# A minibinder against the Oceanobacillus tunicamycin resistance protein

The target is the tunicamycin resistance protein from Oceanobacillus.

Target sequence: MIVWINGTFGVGKTETAKILHKRISNSFLYDPEEVGYLIKKQLPVELWKEDFQDHEEWSMWNYHLLKKVTTETEKVVIVPMTLTNELYYQEIIGRLKIEGIQIHHFTLVAEPQTILDRLMKRGDGNNEWIMNRTEKNVKQLSGASFQIHINTEKLTTEETASEVIKLMT

Starting binder sequence: SLAEKFLALIRFLEKQGYREAARAVRRFLRRSRRNGRSREVLEAVYEMLREFAAWARRKGLSEDSPEVQRFLRLFREIQEALQRQ

Here is the predicted structure of the unmutated complex.
């Protein structure tokens, strides 16, 4: 089975996923960003997209790797990844669901100011690409297609992980 | 009907010059009428999605574009229909 932790940058996806990995004894932490880095290393610069998710290979390779882990093992695969484009969501998550793989998708949400404050605190305040996208990501991820929403405004990361575990059972 | 919505999408894509995407939708429509929830229908659903997403990437279309939103509405209806069976 897959547990996908979605949300904009700075919402606490990675921290939540690490706690889930500690609490779920038969789990595997899977990072789709590593596939993005591999694509960039194996393509000449003139072929790079601004967002590595705009490479078809990113969707294709994540789909194949996730299918392999979920069909060839009994691991709970924990996937912290920002995924706001519904076509790309369907290429990975939608395809795996159609093929009969159990997937729990959660979107961590908070107020935009809370997210901006968290980004400043961790030193991403000078990353214009991240900061410029935060408000758009919050709006896109609030849509019904990105259910189930978990409001993290008044939750610690530990409490957020507890809510994920409660909703997946 | 869902078939009428697919035919409208095919005509829209053809009018815009997007022949590969239109062919993928047409192939799905033929397979879905023959097989219901069979493995062949599920493969056709993915082929349609992949071709449309590839086309959208090549055109640089955002998720907010009318073409992408029209396709996504139709795709969600397909997913609901497949889940009910």
């Amino acid at each position: 089975m897959i547990v996908w932790i979605n949300g904009t940058f700075g919402v606490g996806k990675t921290e939540t996923a690490k706690i889930l990995h500690k609490r779920i004894s038969n789990s595997f932490l899977y990072d789709p960003e590593e596939v993005g880095y591999l694509i960039k290393k194996q393509l000449p610069v003139e072929l790079w997209k601004e967002d590595f998710q705009d490479h078809e290979e990113w969707s294709m390779w994540n789909y194949h790797l996730l299918k392999k882990v979920t069909t060839e093992t009994e691991k709970v695969v924990i996937v912290p990844m920002t995924l706001t484009n519904e076509l790309y969501y369907q290429e990975i998550i939608g395809r795996l669901k159609i093929e009969g793989i159990q997937i729990h998708h959660f979107t961590l949400v908070a107020e935009p100011q809370t997210i901006l404050d968290r980004l400043m605190k961790r030193g991403d305040g000078n990353n214009e690409w991240i900061m410029n996208r935060t408000e758009k990501n919050v709006k896109q991820l609030s849509g019904a297609s990105f259910q189930i929403h978990i409001n993290t405004e008044k939750l610690t990361t530990e409490e957020t992980a507890s809510e994920v575990i409660k909703l997946m059972t | 009907s869902l078939a009428e919505k697919f035919l409208a999408l095919i005509r829209f894509l053809e009018k815009q010059g997007y022949r590969e995407a239109a062919r993928a939708v047409r192939r799905f429509l033929r397979r879905s009428r023959r097989n219901g929830r069979s493995r062949e229908v599920l493969e056709a659903v993915y082929e349609m999605l992949r071709e449309f997403a590839a086309w959208a990437r090549r055109k640089g279309l955002s998720e907010d574009s009318p073409e992408v939103q029209r396709f996504l509405r139709l795709f969600r209806e397909i997913q609901e229909a497949l889940q009910r069976q």

No experiment stands behind the structures or binding outcomes here; all are predictions.

## The central helices and their connecting loop

The first mutant makes four substitutions in the binder: L49F and F52L in helix 3, and R76I and Q79N in helix 4. Its predicted affinity is far lower than that of the starting design, which remains the baseline. Originally, L49 lies against target Q90 and E91, F52 covers target L87, R76 forms a salt bridge with target E86, and Q79 hydrogen-bonds to target Q90. The mutant cannot be placed reliably on the target. Disturbing packing and polar contacts together may be too much, but no single substitution can be blamed.

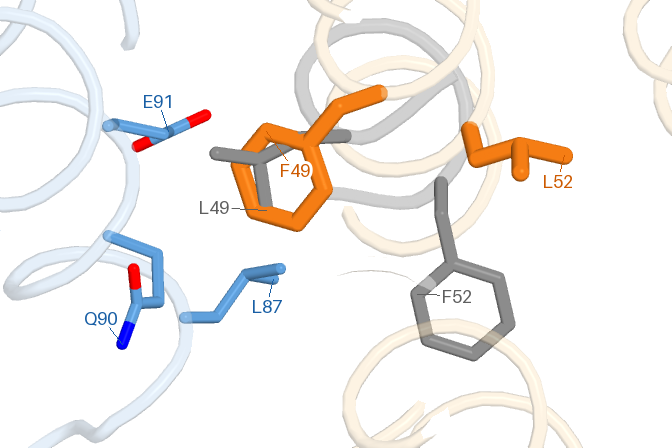
L49F and F52L near target L87, Q90 and E91, with old side chains in gray, new ones in orange and target residues in blue. These views use one predicted model apiece and draw its polar contacts as dashes; the text follows the consensus of the predictions, so the two can differ.

E63N changes the loop between binder helices 3 and 4, and the modelled interface improves. The glutamate only rests against target N85. Asparagine keeps that contact, meets target E86, and hydrogen-bonds to its backbone and side chain. Binder Q69 also gains a hydrogen bond to target E86, while binder R57 loses packing against target D54 and H55. A neutral amide probably suits this acidic neighborhood because it removes a negative charge and can donate hydrogen bonds. N63 enters the baseline.

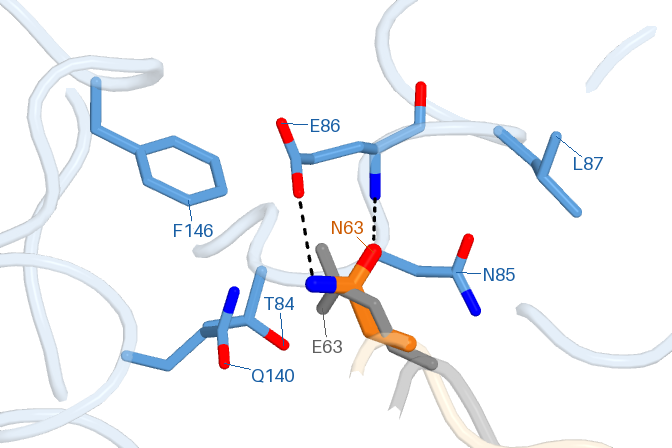
E63N beside target T84, N85, E86 and Q140.

With L42M and L49A in helix 3 and L72K and Q79E in helix 4, the binder comes out far behind in the prediction. In the baseline, L42 touches target I98, while L49, L72 and Q79 between them engage target E86, L87, Q90 and E91. No dependable binding mode emerges for the mutant. Alanine may leave a gap, and the new charges may be costly to bury, but these effects cannot be separated.

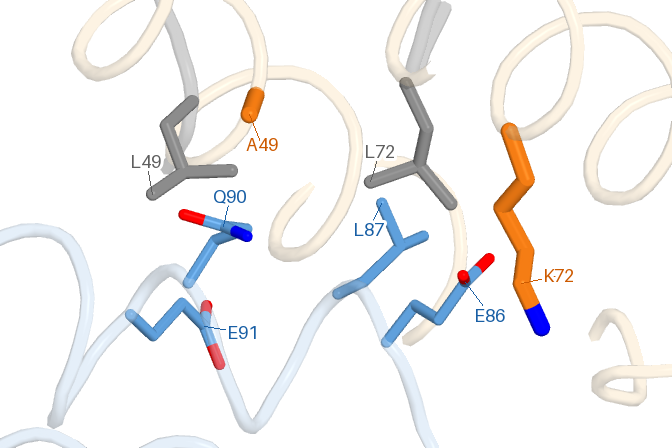
L72K and L49A opposite target E86, L87, Q90 and E91.

A53L, a single substitution in helix 3, is computed to be strongly unfavorable. The alanine methyl group fits against target L87 and E91, whereas with leucine the binder has no convincing placement. The likely reason is steric: the helices approach too closely here to admit a larger side chain, even a hydrophobic one. The baseline keeps A53.

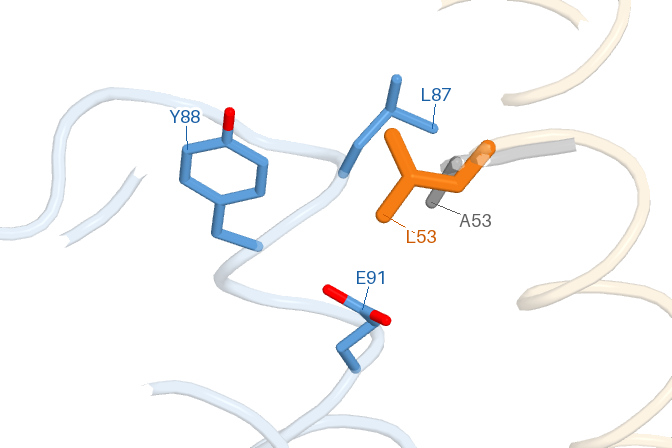
A53L facing target L87, Y88 and E91.

## The surface from target L87 to I98

Aromatic rings replace leucines on helices 3 and 4 in the L42Y and L72F mutant, and predicted affinity is much lower. Y42 still touches target I98, and F72 adds target Q90 to the leucine's contacts with E86 and L87. Binder N63 gains a hydrogen bond to the backbone of target T84. However, binder R50 loses its salt bridge to target E56, and binder N63 and Q69 lose their bonds to the side chain of target E86. The larger rings may disturb the overall fit, and neither is kept.

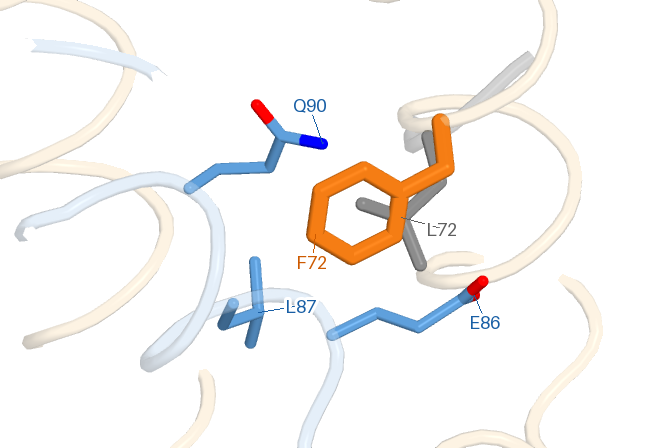
L72F beside target E86, L87 and Q90.

Pairing L42I with V45H, both in helix 3, puts the binder ahead in the prediction. Isoleucine preserves the contact with target I98, while histidine gives up the valine's glancing touch on that residue. Binder L49 now reaches target L87, and binder R76 settles against target E86. Binder N63 loses its packing against target E86, and it and binder Q69 again lose their bonds to that side chain, so these bonds appear dispensable. Subtle repacking may explain the gain, though neither substitution is tested alone. Both join the baseline.

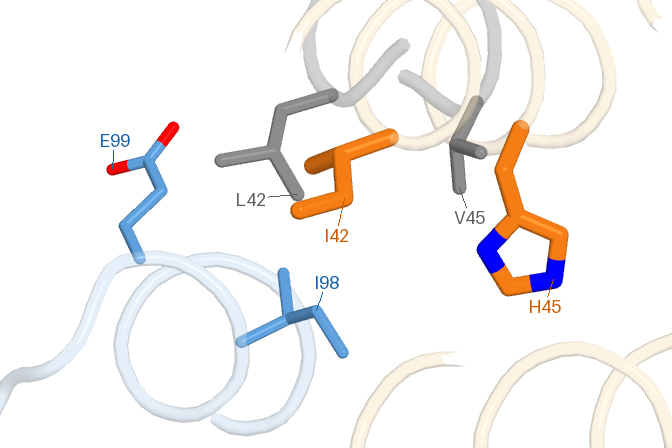
L42I and V45H near target I98 and E99.

L49H and A56L in helix 3, together with Q83W near the end of helix 4, are computed to be highly unfavorable. In the baseline, L49 spans target L87, Q90 and E91, A56 grazes target L87, and Q83 leans on target I98. The mutant's position is too uncertain for new contacts to be assigned. A polar ring at the center or extra bulk at the margins could be responsible, and the baseline stands.

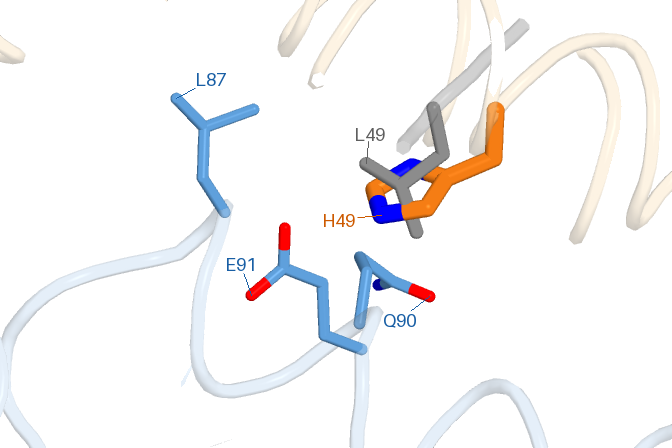
L49H opposite target L87, Q90 and E91.

## The acidic patch and the rim of target L87

When R57F in helix 3 accompanies F71Q in helix 4, the modelled interface deteriorates sharply. The arginine forms a salt bridge with target E91, hydrogen-bonds to target S59 and the D54 backbone, and lies along target E56 and Y88. Phenylalanine can make none of those polar bonds and rests instead against target K49 and D54. Q71 abandons target L87, and binder Y46 trades its hydrogen bond to target R95 for contacts with target G94 and I98. Lost charge pairing and lost hydrophobic cover probably both contribute.

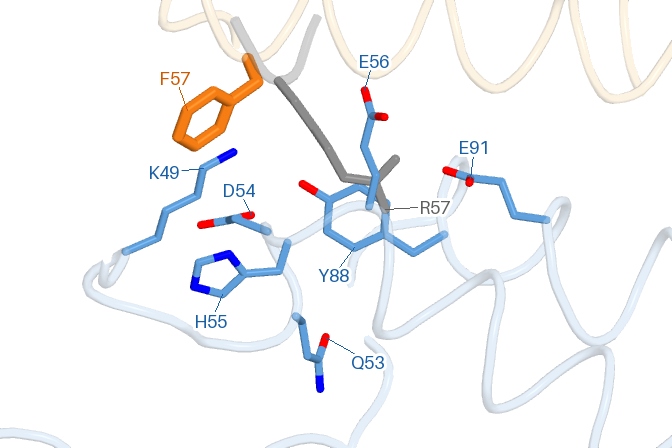
R57F among target K49, D54, E56, Y88 and E91.

The next mutant combines I42T and A56Q in helix 3 with F71Y in helix 4, and it falls far behind in the prediction. Its local contacts give little explanation: T42 still meets target I98, and Q56 and Y71 both lie against target L87. Elsewhere, binder Y46 loses its bond to target R95, binder N63 loses its bond to the target E86 backbone, and binder R50 approaches the like charge of target R95. Polar groups may be poor partners for these hydrophobic residues even when they fit.

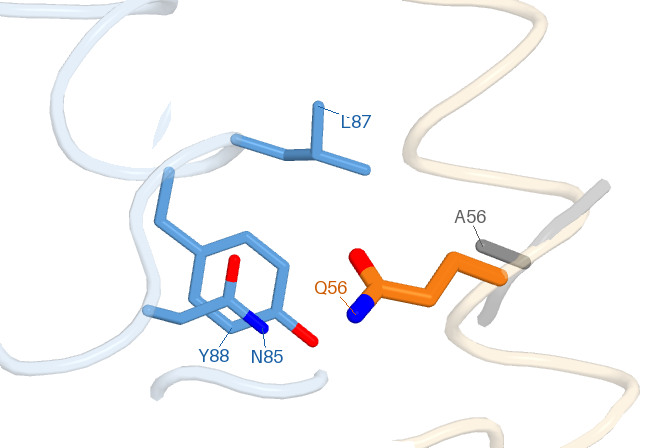
A56Q near target N85, L87 and Y88.

Predicted affinity is also much lower for F52M, A54S and R57K, all in helix 3. Lysine retains the bond to the target D54 backbone and the contact with target Y88, but misses target E56, S59 and E91. M52 has no stable hold on target L87, and binder L49 and A53 lose that residue too. S54 gives up a faint contact with target E56. Positive charge alone seems not to reproduce the arginine's network, although uncovering target L87 may matter as much.

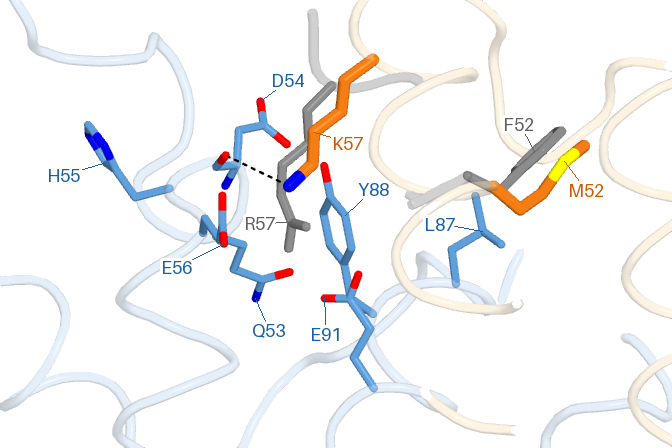
R57K and F52M with target D54, E56, L87, Y88 and E91.

R57Y on its own is computed to be unfavorable. Tyrosine lies against target K49 and D54 and hydrogen-bonds to the backbone of target E50, leaving behind the arginine's bonds to target D54, S59 and E91. Binder Y46 also loses its bond to target R95. This mutant isolates position 57 and suggests that the acidic patch prefers a long, positively charged hydrogen-bond donor to an aromatic ring. R57 stays.

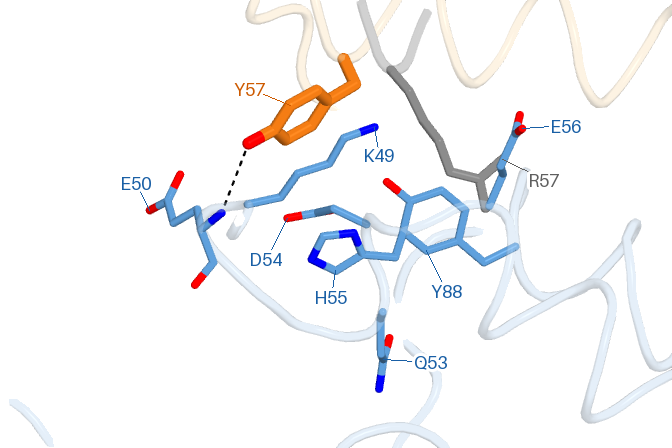
R57Y with target K49, E50, D54 and Y88.

F52Y in helix 3, N63Q in the loop, and V68S and Q83A in helix 4 together make the modelled interface deteriorate greatly. Y52 remains on target L87, and Q63 keeps target N85 while bonding to the backbones of target T84 and E86. S68, however, only brushes target L87, binder A53 loses it, and A83 no longer reaches target I98. The added backbone bond apparently cannot offset thinner hydrophobic packing, and none of these substitutions is retained.

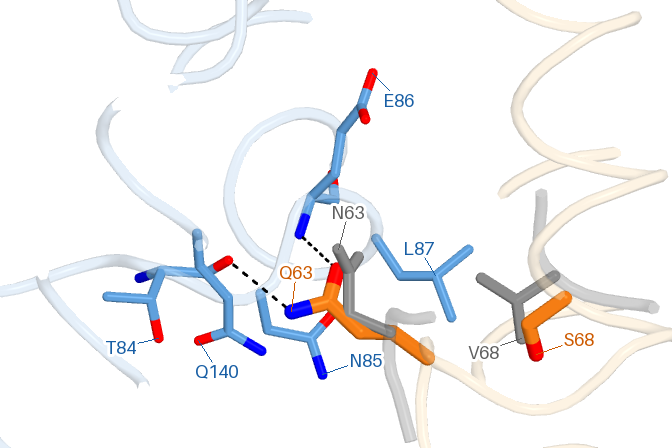
N63Q and V68S beside target T84, N85, E86 and L87.

## The ends of the interface

R84A, at the tip of helix 4, leaves predicted affinity about the same. Neither arginine nor alanine makes a lasting contact with the target, which is consistent with a position that contributes little to recognition. The baseline keeps R84.

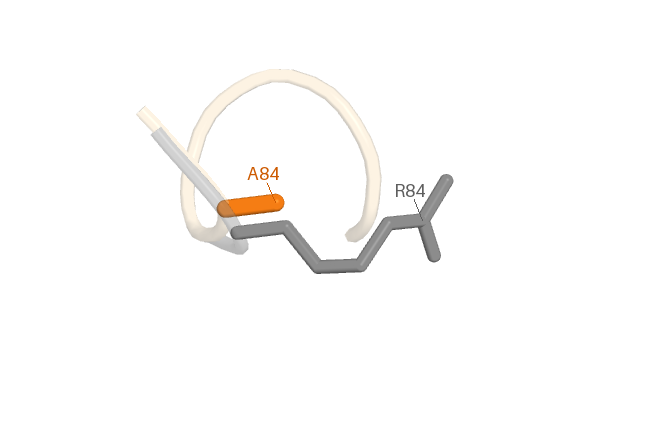
R84A, with no target residue near enough to be drawn.

A mutant carrying Y18M in the first loop, L29V in helix 2 and Q83K in helix 4 comes out ahead in the prediction. Binder positions 18 and 29 have no regular target partner before or after, and K83 loses the glutamine's contact with target I98. The visible gain is a hydrogen bond from binder R37 to the backbone of target I98. An indirect adjustment of the binder is plausible, but the contacts do not show which substitution helps. All three pass into the baseline.

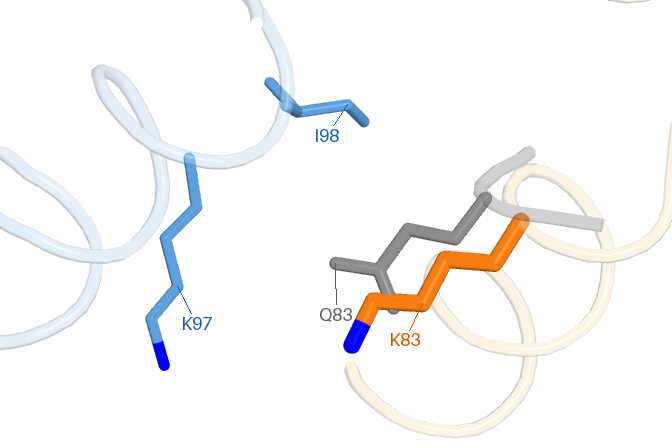
Q83K near target K97 and I98.

Y46F removes just a hydroxyl group from helix 3, and predicted affinity is lower. Tyrosine both lies against target R95 and hydrogen-bonds to it. Phenylalanine spreads over target G94, R95 and I98 but cannot form the bond. The broader packing seems not to repay the loss of the hydroxyl, and Y46 is retained.

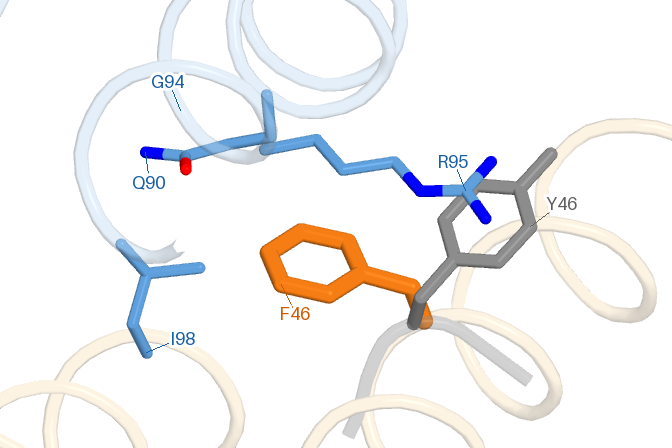
Y46F facing target G94, R95 and I98.

The combination of R50I in helix 3, N63I in the loop and F75Y in helix 4 is computed to be very unfavorable. I50 exchanges a salt bridge with target E56 for packing against target G94 and R95. I63 keeps target N85 but loses target Q140 and the bond to the E86 backbone, while Y75 leaves target Q90 and only skims E86. The whole binder shifts, drawing its R37 and I42 away from target I98. The replaced polar side chains may help hold the helices in register, though F75Y could share the blame.

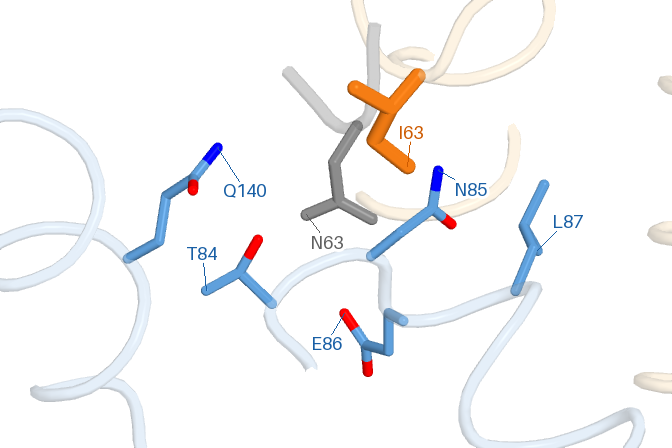
N63I beside target N85, E86 and Q140.

## The scaffold behind the interface

With A8P and F12Y in helix 1, F28Q in helix 2 and V41L in helix 3, the modelled interface improves. None of these positions consistently touches the target in either design. Binder N63 and Q69 regain hydrogen bonds to the side chain of target E86, while binder R76 loses packing there and binder R37 loses its bond to target I98. These exchanges do not clearly explain the result, and proline usually strains a helix, so no general rule follows. All four substitutions are carried forward.

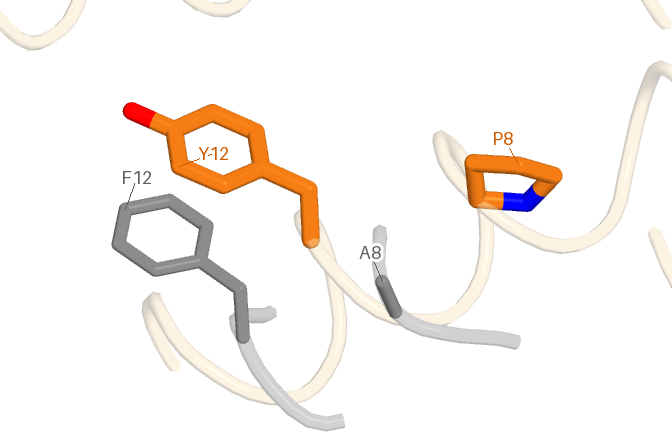
A8P and F12Y, with the old binder laid onto the new pose and no target residue close enough to be drawn.

Q16L in helix 1 and S38I in helix 3 come out roughly level with the baseline in the prediction. Both replace a polar side chain with a hydrophobic one, but neither position engages the target before or after. The added nonpolar surface presumably has nothing on the target to cover, and the pair is not adopted.

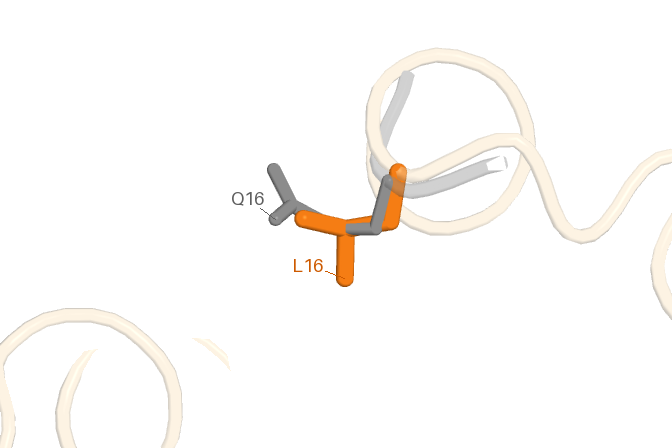
Q16L, with no target residue within drawing range.

## The whole interface

The best design overall carries A8P, F12Y, Y18M, F28Q, L29V, V41L, L42I, V45H, E63N and Q83K. It comes out far ahead of the starting design in the prediction, and its interface is modelled with confidence.

Final binder sequence: SLAEKFLPLIRYLEKQGMREAARAVRRQVRRSRRNGRSRELIEAHYEMLREFAAWARRKGLSNDSPEVQRFLRLFREIQEALKRQ

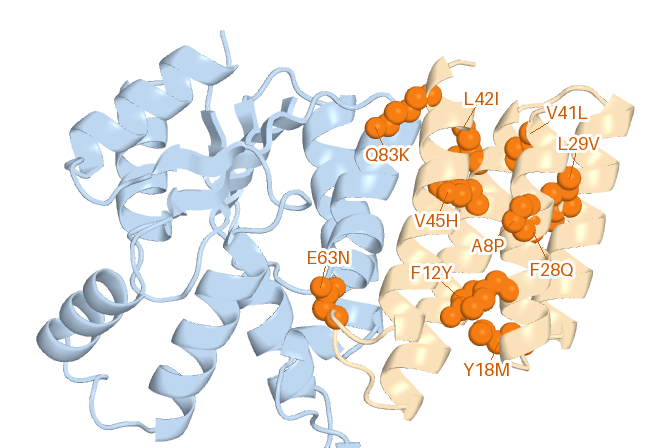
The final complex, with the target in pale blue, the binder in pale orange and side chains that differ from the start as orange spheres.

The predictions favor a hydrophobic socket around target L87, built from binder L49, F52, A53, V68, F71 and L72. Position 53 is best kept small, as leucine alone disrupts the modelled complex; evidence for the others comes from combined substitutions. Binder F75 and Q79 add packing and a hydrogen bond at target Q90, and the binder's aliphatic I42 and L82 cover target I98.

Around this center, the predictions favor specific polar partners. Arginine at binder position 57 links target E91 with the D54 backbone, tyrosine at 46 offers its hydroxyl to target R95, and asparagine at 63 bonds to target E86. Single substitutions support each of these choices. Binder Q69 and R76 supply a further hydrogen bond and a salt bridge to target E86.

The changes to avoid, as modelled, are bulk at binder position 53, an aromatic ring at 57, loss of the hydroxyl at 46, a return to glutamate at 63, and combinations that crowd the socket around target L87, thin it or make it more polar.